Engineer: Our starting design is an antibody Fv against the bacterial sulfurtransferase-like protein YedF.

Target: MEKEKQSVVNITSDKMGRGDDDLGGILMQSFVNTLIKLDPIPSKIIFYNSAVTLCIESSPVVDSLKELENKGVELLICGTCADFFDIKDKIGAGTISNMYTILETLNSADRVITP

Starting Fv: VH: QVQLQESGAELVRPGASVKLSCKASGYTFTILFMNWVKQRPGQGLEWIGNILIYNGRTNYNQKFKDKATLTVDKSSNTAYIQLSSPTSEDSAVYYCTRRGEEPDYWGQGTTLTVSA VL: DIQLTQSPALMSASPGEKVTMTCSASSSIQELYWYQQKPRSSPKPWIYLNSKLASGVPARFSGSGSGTSYSLTISSMEAEDAATYYCQQNYSYPRTFGGGTKLELK

Backbone model:
């Protein structure tokens, strides 16, 4: 029996791509907002480094992230990173995790998408 | 392996400022917070504050903001807590702790005695 | 400030008994830690991120809970488990500890 493919999205920054930071920010918003429409939807999304700031209540993408959670997507937030950026008690979507769980998720994924 | 080595026990008179140290060795995480915790004899644990060794950014428990000053020497990976105008209420064991990815690391504690 | 209330403050258990102690938070949190402390020793990390055992902690220990309600359980008490247990939240500033549960061997 072949198991269902699992795609994991690994978001490593609050900006998509390198180059212009304003464009990168807009592209990341578009990327997150479009994930809701993807079929099959990713099973998990990982956030580390500055990407953790996408998960705060004031984030322009927080409503899209909440919708992804409502659709069963697990949002994993690097705890060390959330501490560094001082956003733990401001998280609007996602669950604080640790490096072991993040690595286990990446290591077991059928596909990893890194924007 | 990570070790947190705290300075030795201190006996001070009221009002004589005191500075305790916590040196991290083995494996260094300058981007992690060093926390300070107070425990009076026979009592529970109180969080004083923390400092990010990387850049000196601090967070204080408001209760201790006028009592404790946290500093760091990045080159020696050493954190300090200075207690101003000590009183008998400051007599306690002071721990430094540093959060790793899994369990945190704790120093052995420094006993401060403020004698009348 | 998030207040952590541990219950009971003091309890006794005989070898082999199941032990459960609780930690209640005044508002919802995601990140709770447990420490074991024996006399004349620093607190030792015991359970982190609500339910994960620190290195070297016996499998008879478990942690559970979410939101405002957390517990530490020992499936079968052993003499070495006699200690004071503290919970601590690392979710909101200031970080806070519970008042402790002292577990004694009966």

How does it sit?

Analyst: All structures and outcomes here are computational predictions, not measurements. Numbering runs sequentially along each chain; HC and LC mark the antibody's heavy and light chains, and unprefixed residues are the target's.

HC F33 and HC L52 rest on helical D83 and F84, whose backbones hydrogen-bond to HC R57. HC E101 hydrogen-bonds to T80 and the M99 backbone. LC R95 pairs with D83 and LC E31 with K88. LC Y91 lies against K88, D89 and I96, while LC Q30 and LC L49 meet the stretch from G94 to N98.

Engineer: What happens with HC Y54K, LC K52N and LC Y91F?

Analyst: The modelled interface is essentially unchanged, so we keep the starting design as the parent sequence. HC Y54 and LC K52 only graze the target, leaving little to lose. LC F91, lacking the hydroxyl, merely brushes K88 and I96, while HC E101 gains contact with T80.

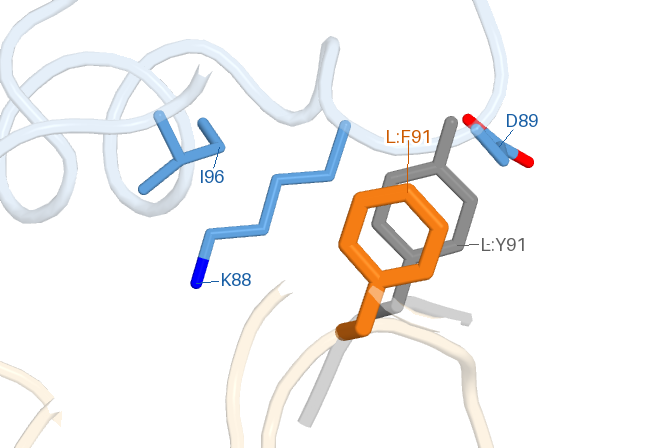
LC Y91F beside target K88, D89 and I96, with the old side chain gray, the new one orange and target residues blue. Only one of the repeated predictions is pictured each time, with dashes for its possible hydrogen bonds; the discussion ignores those that don't recur across predictions.

Engineer: And LC Y91F with LC N90D?

Analyst: The modelled interface holds level, and neither swap is kept. LC D90 retains its backbone hydrogen bond to K88 and adds a salt bridge there, but sits near the like-charged D83, which may cancel the benefit. LC F91 preserves the tyrosine's packing.

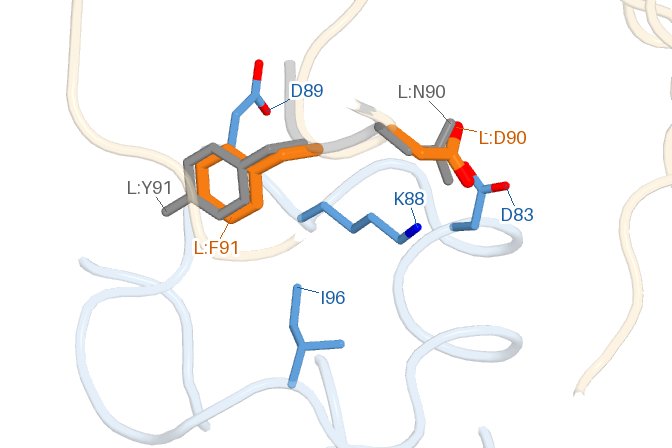
LC Y91F and LC N90D with target D83, K88, D89 and I96.

Engineer: What about HC F33Y, HC Y54P, LC Y48F and LC L49M?

Analyst: The modelled interface deteriorates, despite a new hydrogen bond from HC Y33 to the D83 backbone. HC P54 and LC F48 lose light contacts with F84 and N98 respectively, and LC M49 shifts from S97 and N98 to I96 and S97. No single swap can be blamed.

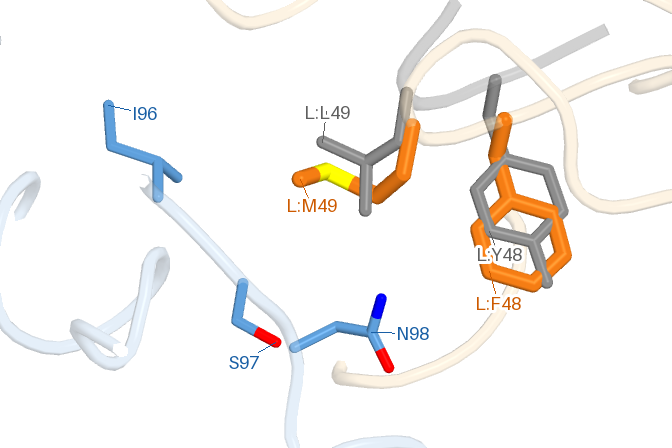
LC L49M and LC Y48F near target I96, S97 and N98.

Engineer: Suppose we combine LC Y48V and LC Y93E?

Analyst: This mutant's modelled interface also deteriorates. LC V48 still grazes N98, but LC E93 loses the tyrosine's faint contact with D86, and LC Y91 slips off K88 and D89. An added acid plausibly suits this acidic loop poorly.

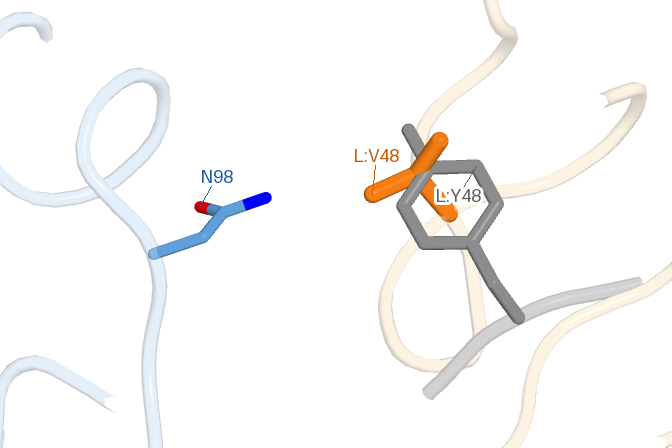
LC Y48V beside target N98.

Engineer: How do HC E101Y, LC Y91K and LC R95S fare?

Analyst: The modelled interface deteriorates sharply, with no reliable placement of the antibody. The swaps remove the carboxylate facing T80 and M99, the ring against K88 and I96, and the positive partner of D83. Any of these losses could matter.

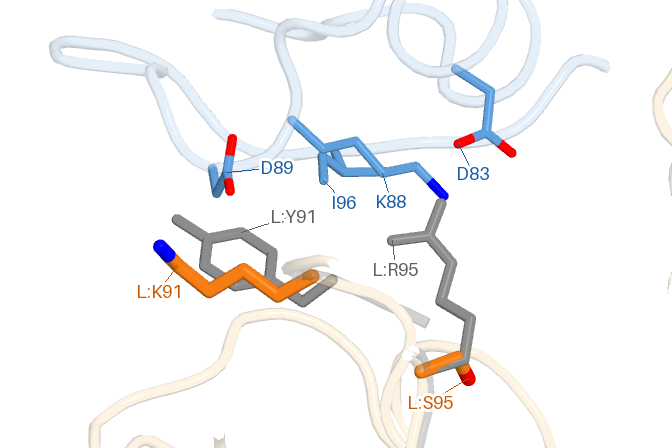
LC Y91K and LC R95S laid onto the parent's pose, with target D83, K88, D89 and I96.

Engineer: What about HC L52F, LC S92N, LC Y93F and LC R95K?

Analyst: Again the modelled interface deteriorates badly, leaving the pose uncertain. In the parent sequence, HC L52 fits against F84, LC S92 hydrogen-bonds to D89, LC Y93 skims D86 and LC R95 pairs with D83. The replacements are chemically similar, so exact shape may matter.

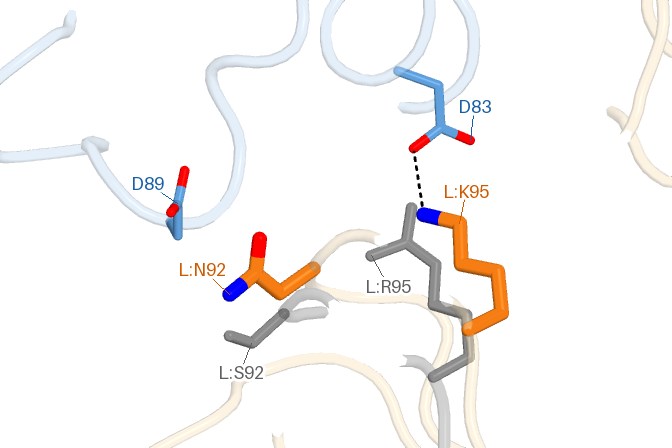
LC R95K and LC S92N with target D83 and D89.

Engineer: And HC F33K, HC Y54K, HC N59K and LC Y91F?

Analyst: The modelled interface improves, and this becomes the parent sequence. Where phenylalanine simply leaned on D83, HC K33 hydrogen-bonds to its backbone and forms a salt bridge with D86. HC K59 now grazes D86, which also gains HC R57 and LC Y93 as partners. HC K54 makes no lasting contact, and LC F91 packs as the tyrosine does.

Those latter two swaps appear in an earlier neutral mutant, so I suspect the gain comes from positive charge near the acidic patch.

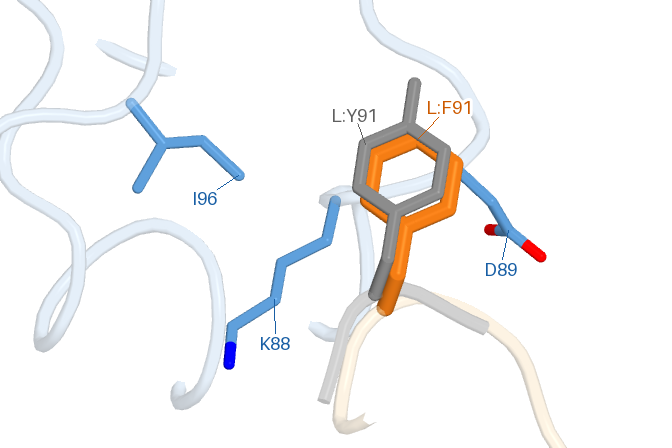
LC Y91F against target K88, D89 and I96.

Engineer: From that parent, what do HC K33Q, LC N90D, LC F91M and LC Y93F do?

Analyst: The modelled interface deteriorates greatly. HC Q33 gives up the D83 hydrogen bond and D86 salt bridge, LC F93 loses its hold on D86, and LC M91 packs only against I96. LC E31 and LC S92 also lose their bonds to K88 and D89. New salt bridges, from LC D90 to K88 and from HC K59 to D86 and D89, apparently cannot compensate.

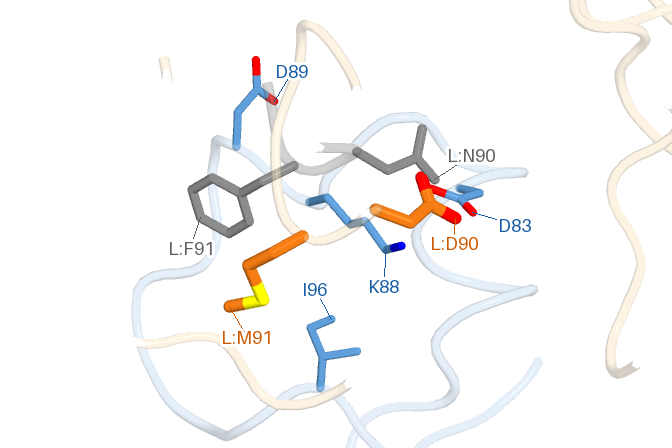
LC F91M and LC N90D with target D83, K88, D89 and I96.

Engineer: What if LC N90D goes with LC E31D?

Analyst: Here the modelled interface improves, and both swaps carry forward. The shorter LC D31 keeps its salt bridge to K88, and LC D90 adds another. HC K33 now pairs with D83 too, perhaps easing the repulsion between D83 and LC D90. That could explain the contrast with earlier LC N90D mutants, which lack this lysine, though LC E31D may contribute.

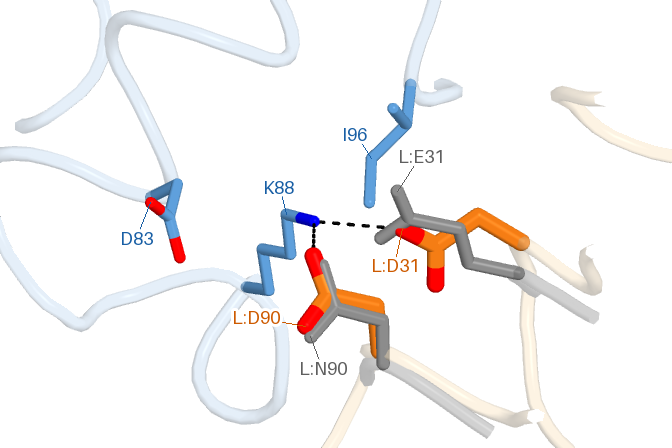
LC N90D and LC E31D near target D83, K88 and I96.

Engineer: How about HC I31V, HC R57V and LC A54T?

Analyst: The modelled interface improves, giving a new parent sequence. HC V31 packs against F84, which isoleucine only brushes, and LC D31 settles against K88. LC position 54 stays out of contact. HC V57 forfeits arginine's bonds to D86 and the F84 backbone, so the contacts only partly explain the gain.

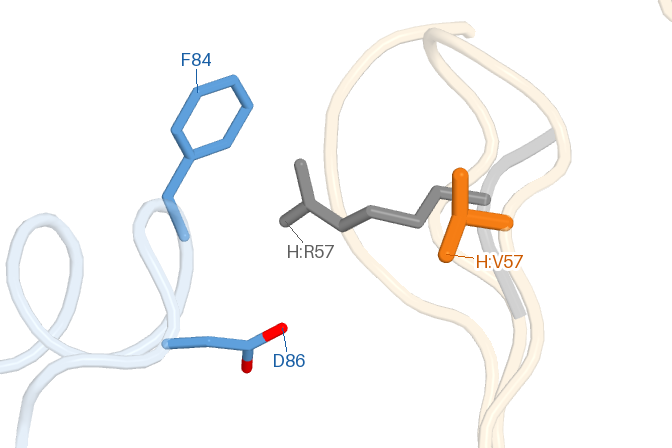
HC R57V with target F84 and D86.

Engineer: What comes of HC L52G, HC E101Q and LC S92P?

Analyst: The modelled interface deteriorates severely, and no dependable pose emerges. Glycine removes the side chain against F84, glutamine neutralizes the carboxylate at T80 and M99, and proline lacks the hydroxyl for D89. Their separate costs are unknown.

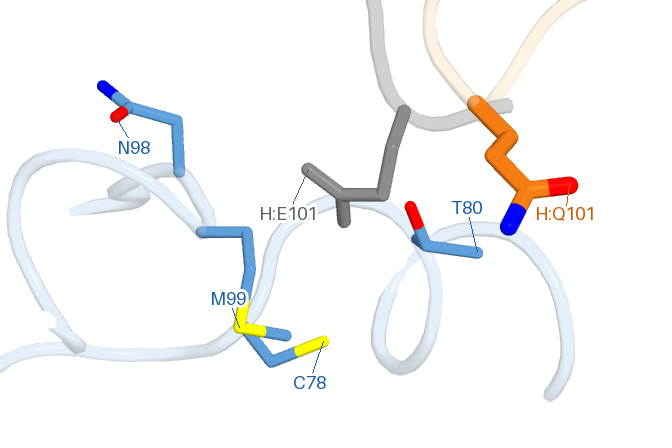
HC E101Q near target C78, T80, N98 and M99.

Engineer: And HC E102L, LC L49K, LC D90V and LC S92N?

Analyst: There is a large deterioration in the modelled interface, with the docking unresolved. HC E102 has no stable contact to lose. The other swaps put a charge where leucine meets S97 and N98, remove an acid from K88, and enlarge the serine beside D89, making them likelier causes.

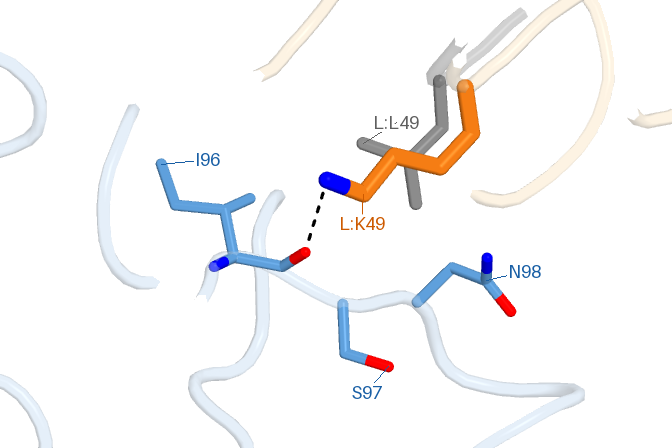
LC L49K beside target I96, S97 and N98.

Engineer: What about HC K33S, HC L52I and LC D90E?

Analyst: The modelled interface deteriorates steeply, again without a trustworthy pose. Serine cannot replace lysine's salt bridges to D83 and D86. Isoleucine changes the branching against F84, and glutamate lengthens the acid between K88 and D83, possibly disturbing both fits.

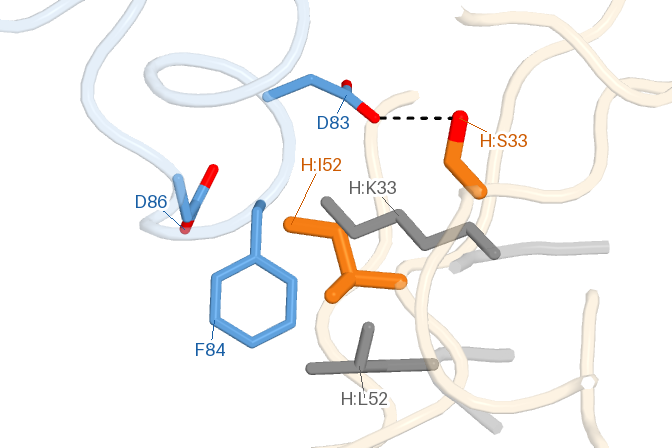
HC K33S and HC L52I with target D83, F84 and D86.

Engineer: Suppose we pair HC K33F with LC F91W?

Analyst: The modelled interface deteriorates markedly. HC F33 still rests on D83 but loses the hydrogen bond and both salt bridges. The bulkier LC W91 trades I96 for I91, and HC V31 leaves F84.

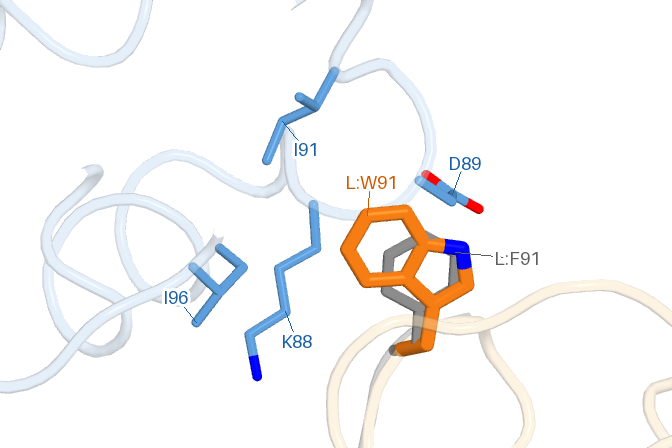
LC F91W among target K88, D89, I91 and I96.

Engineer: And HC K33F with LC D90N?

Analyst: This modelled interface deteriorates heavily too. HC F33 packs against D83 and F84 without lysine's polar bonds, and LC N90 keeps only its backbone bond to K88. HC K59 picks up D86, apparently too little to compensate. Every mutant replacing HC K33 fares much worse, which suggests it matters, although each carries other swaps.

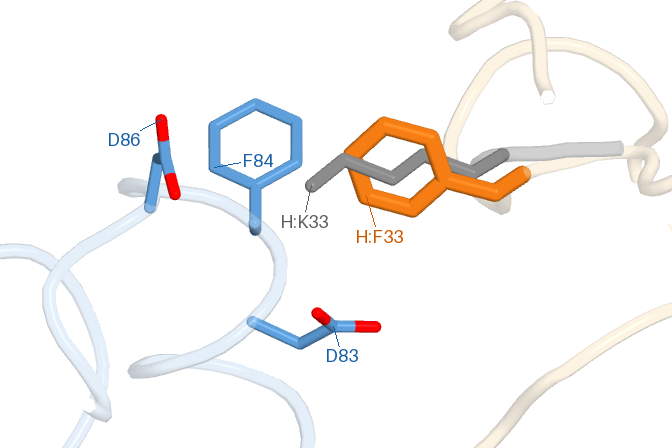
HC K33F near target D83, F84 and D86.

Engineer: Which design is best overall?

Analyst: The current parent sequence, whose modelled interface is confidently placed and greatly improved over the start. It carries HC I31V, HC F33K, HC Y54K, HC R57V and HC N59K, with LC E31D, LC A54T, LC N90D and LC Y91F.

Final Fv: VH: QVQLQESGAELVRPGASVKLSCKASGYTFTVLKMNWVKQRPGQGLEWIGNILIKNGVTKYNQKFKDKATLTVDKSSNTAYIQLSSPTSEDSAVYYCTRRGEEPDYWGQGTTLTVSA VL: DIQLTQSPALMSASPGEKVTMTCSASSSIQDLYWYQQKPRSSPKPWIYLNSKLTSGVPARFSGSGSGTSYSLTISSMEAEDAATYYCQQDFSYPRTFGGGTKLELK

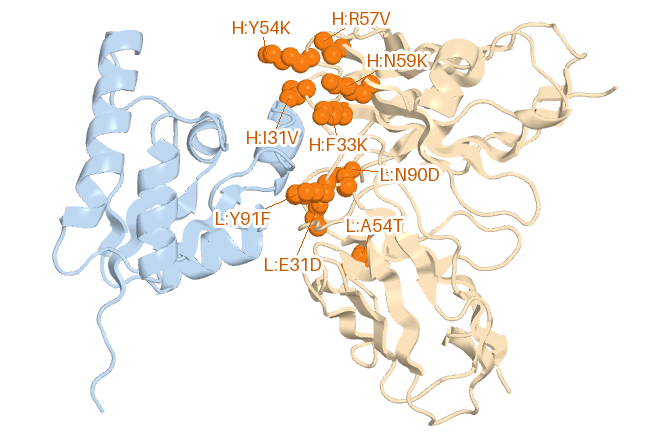
The whole final complex, with the target pale blue, the antibody pale orange and side chains that differ from the start as orange spheres.

Engineer: So what does this target want from a binder?

Analyst: The predictions favor matched charges: lysine at HC 33 for D83 and D86, arginine at LC 95 for D83, and aspartates at LC 31 and LC 90 around K88. They favor keeping the hydrogen bonds from HC E101 to T80 and M99, LC S92 to D89, LC Y93 to D86, and LC Q30 to the G94 and I96 backbones.

For packing, they favor HC V31 and HC L52 against F84, LC L49 against S97 and N98, and phenylalanine or tyrosine at LC 91 against K88, D89 and I96. They argue against removing the paired charges, putting an acid at LC 93, or reshaping several contact residues together, even conservatively. Because the swaps come in groups, each individual preference remains an inference.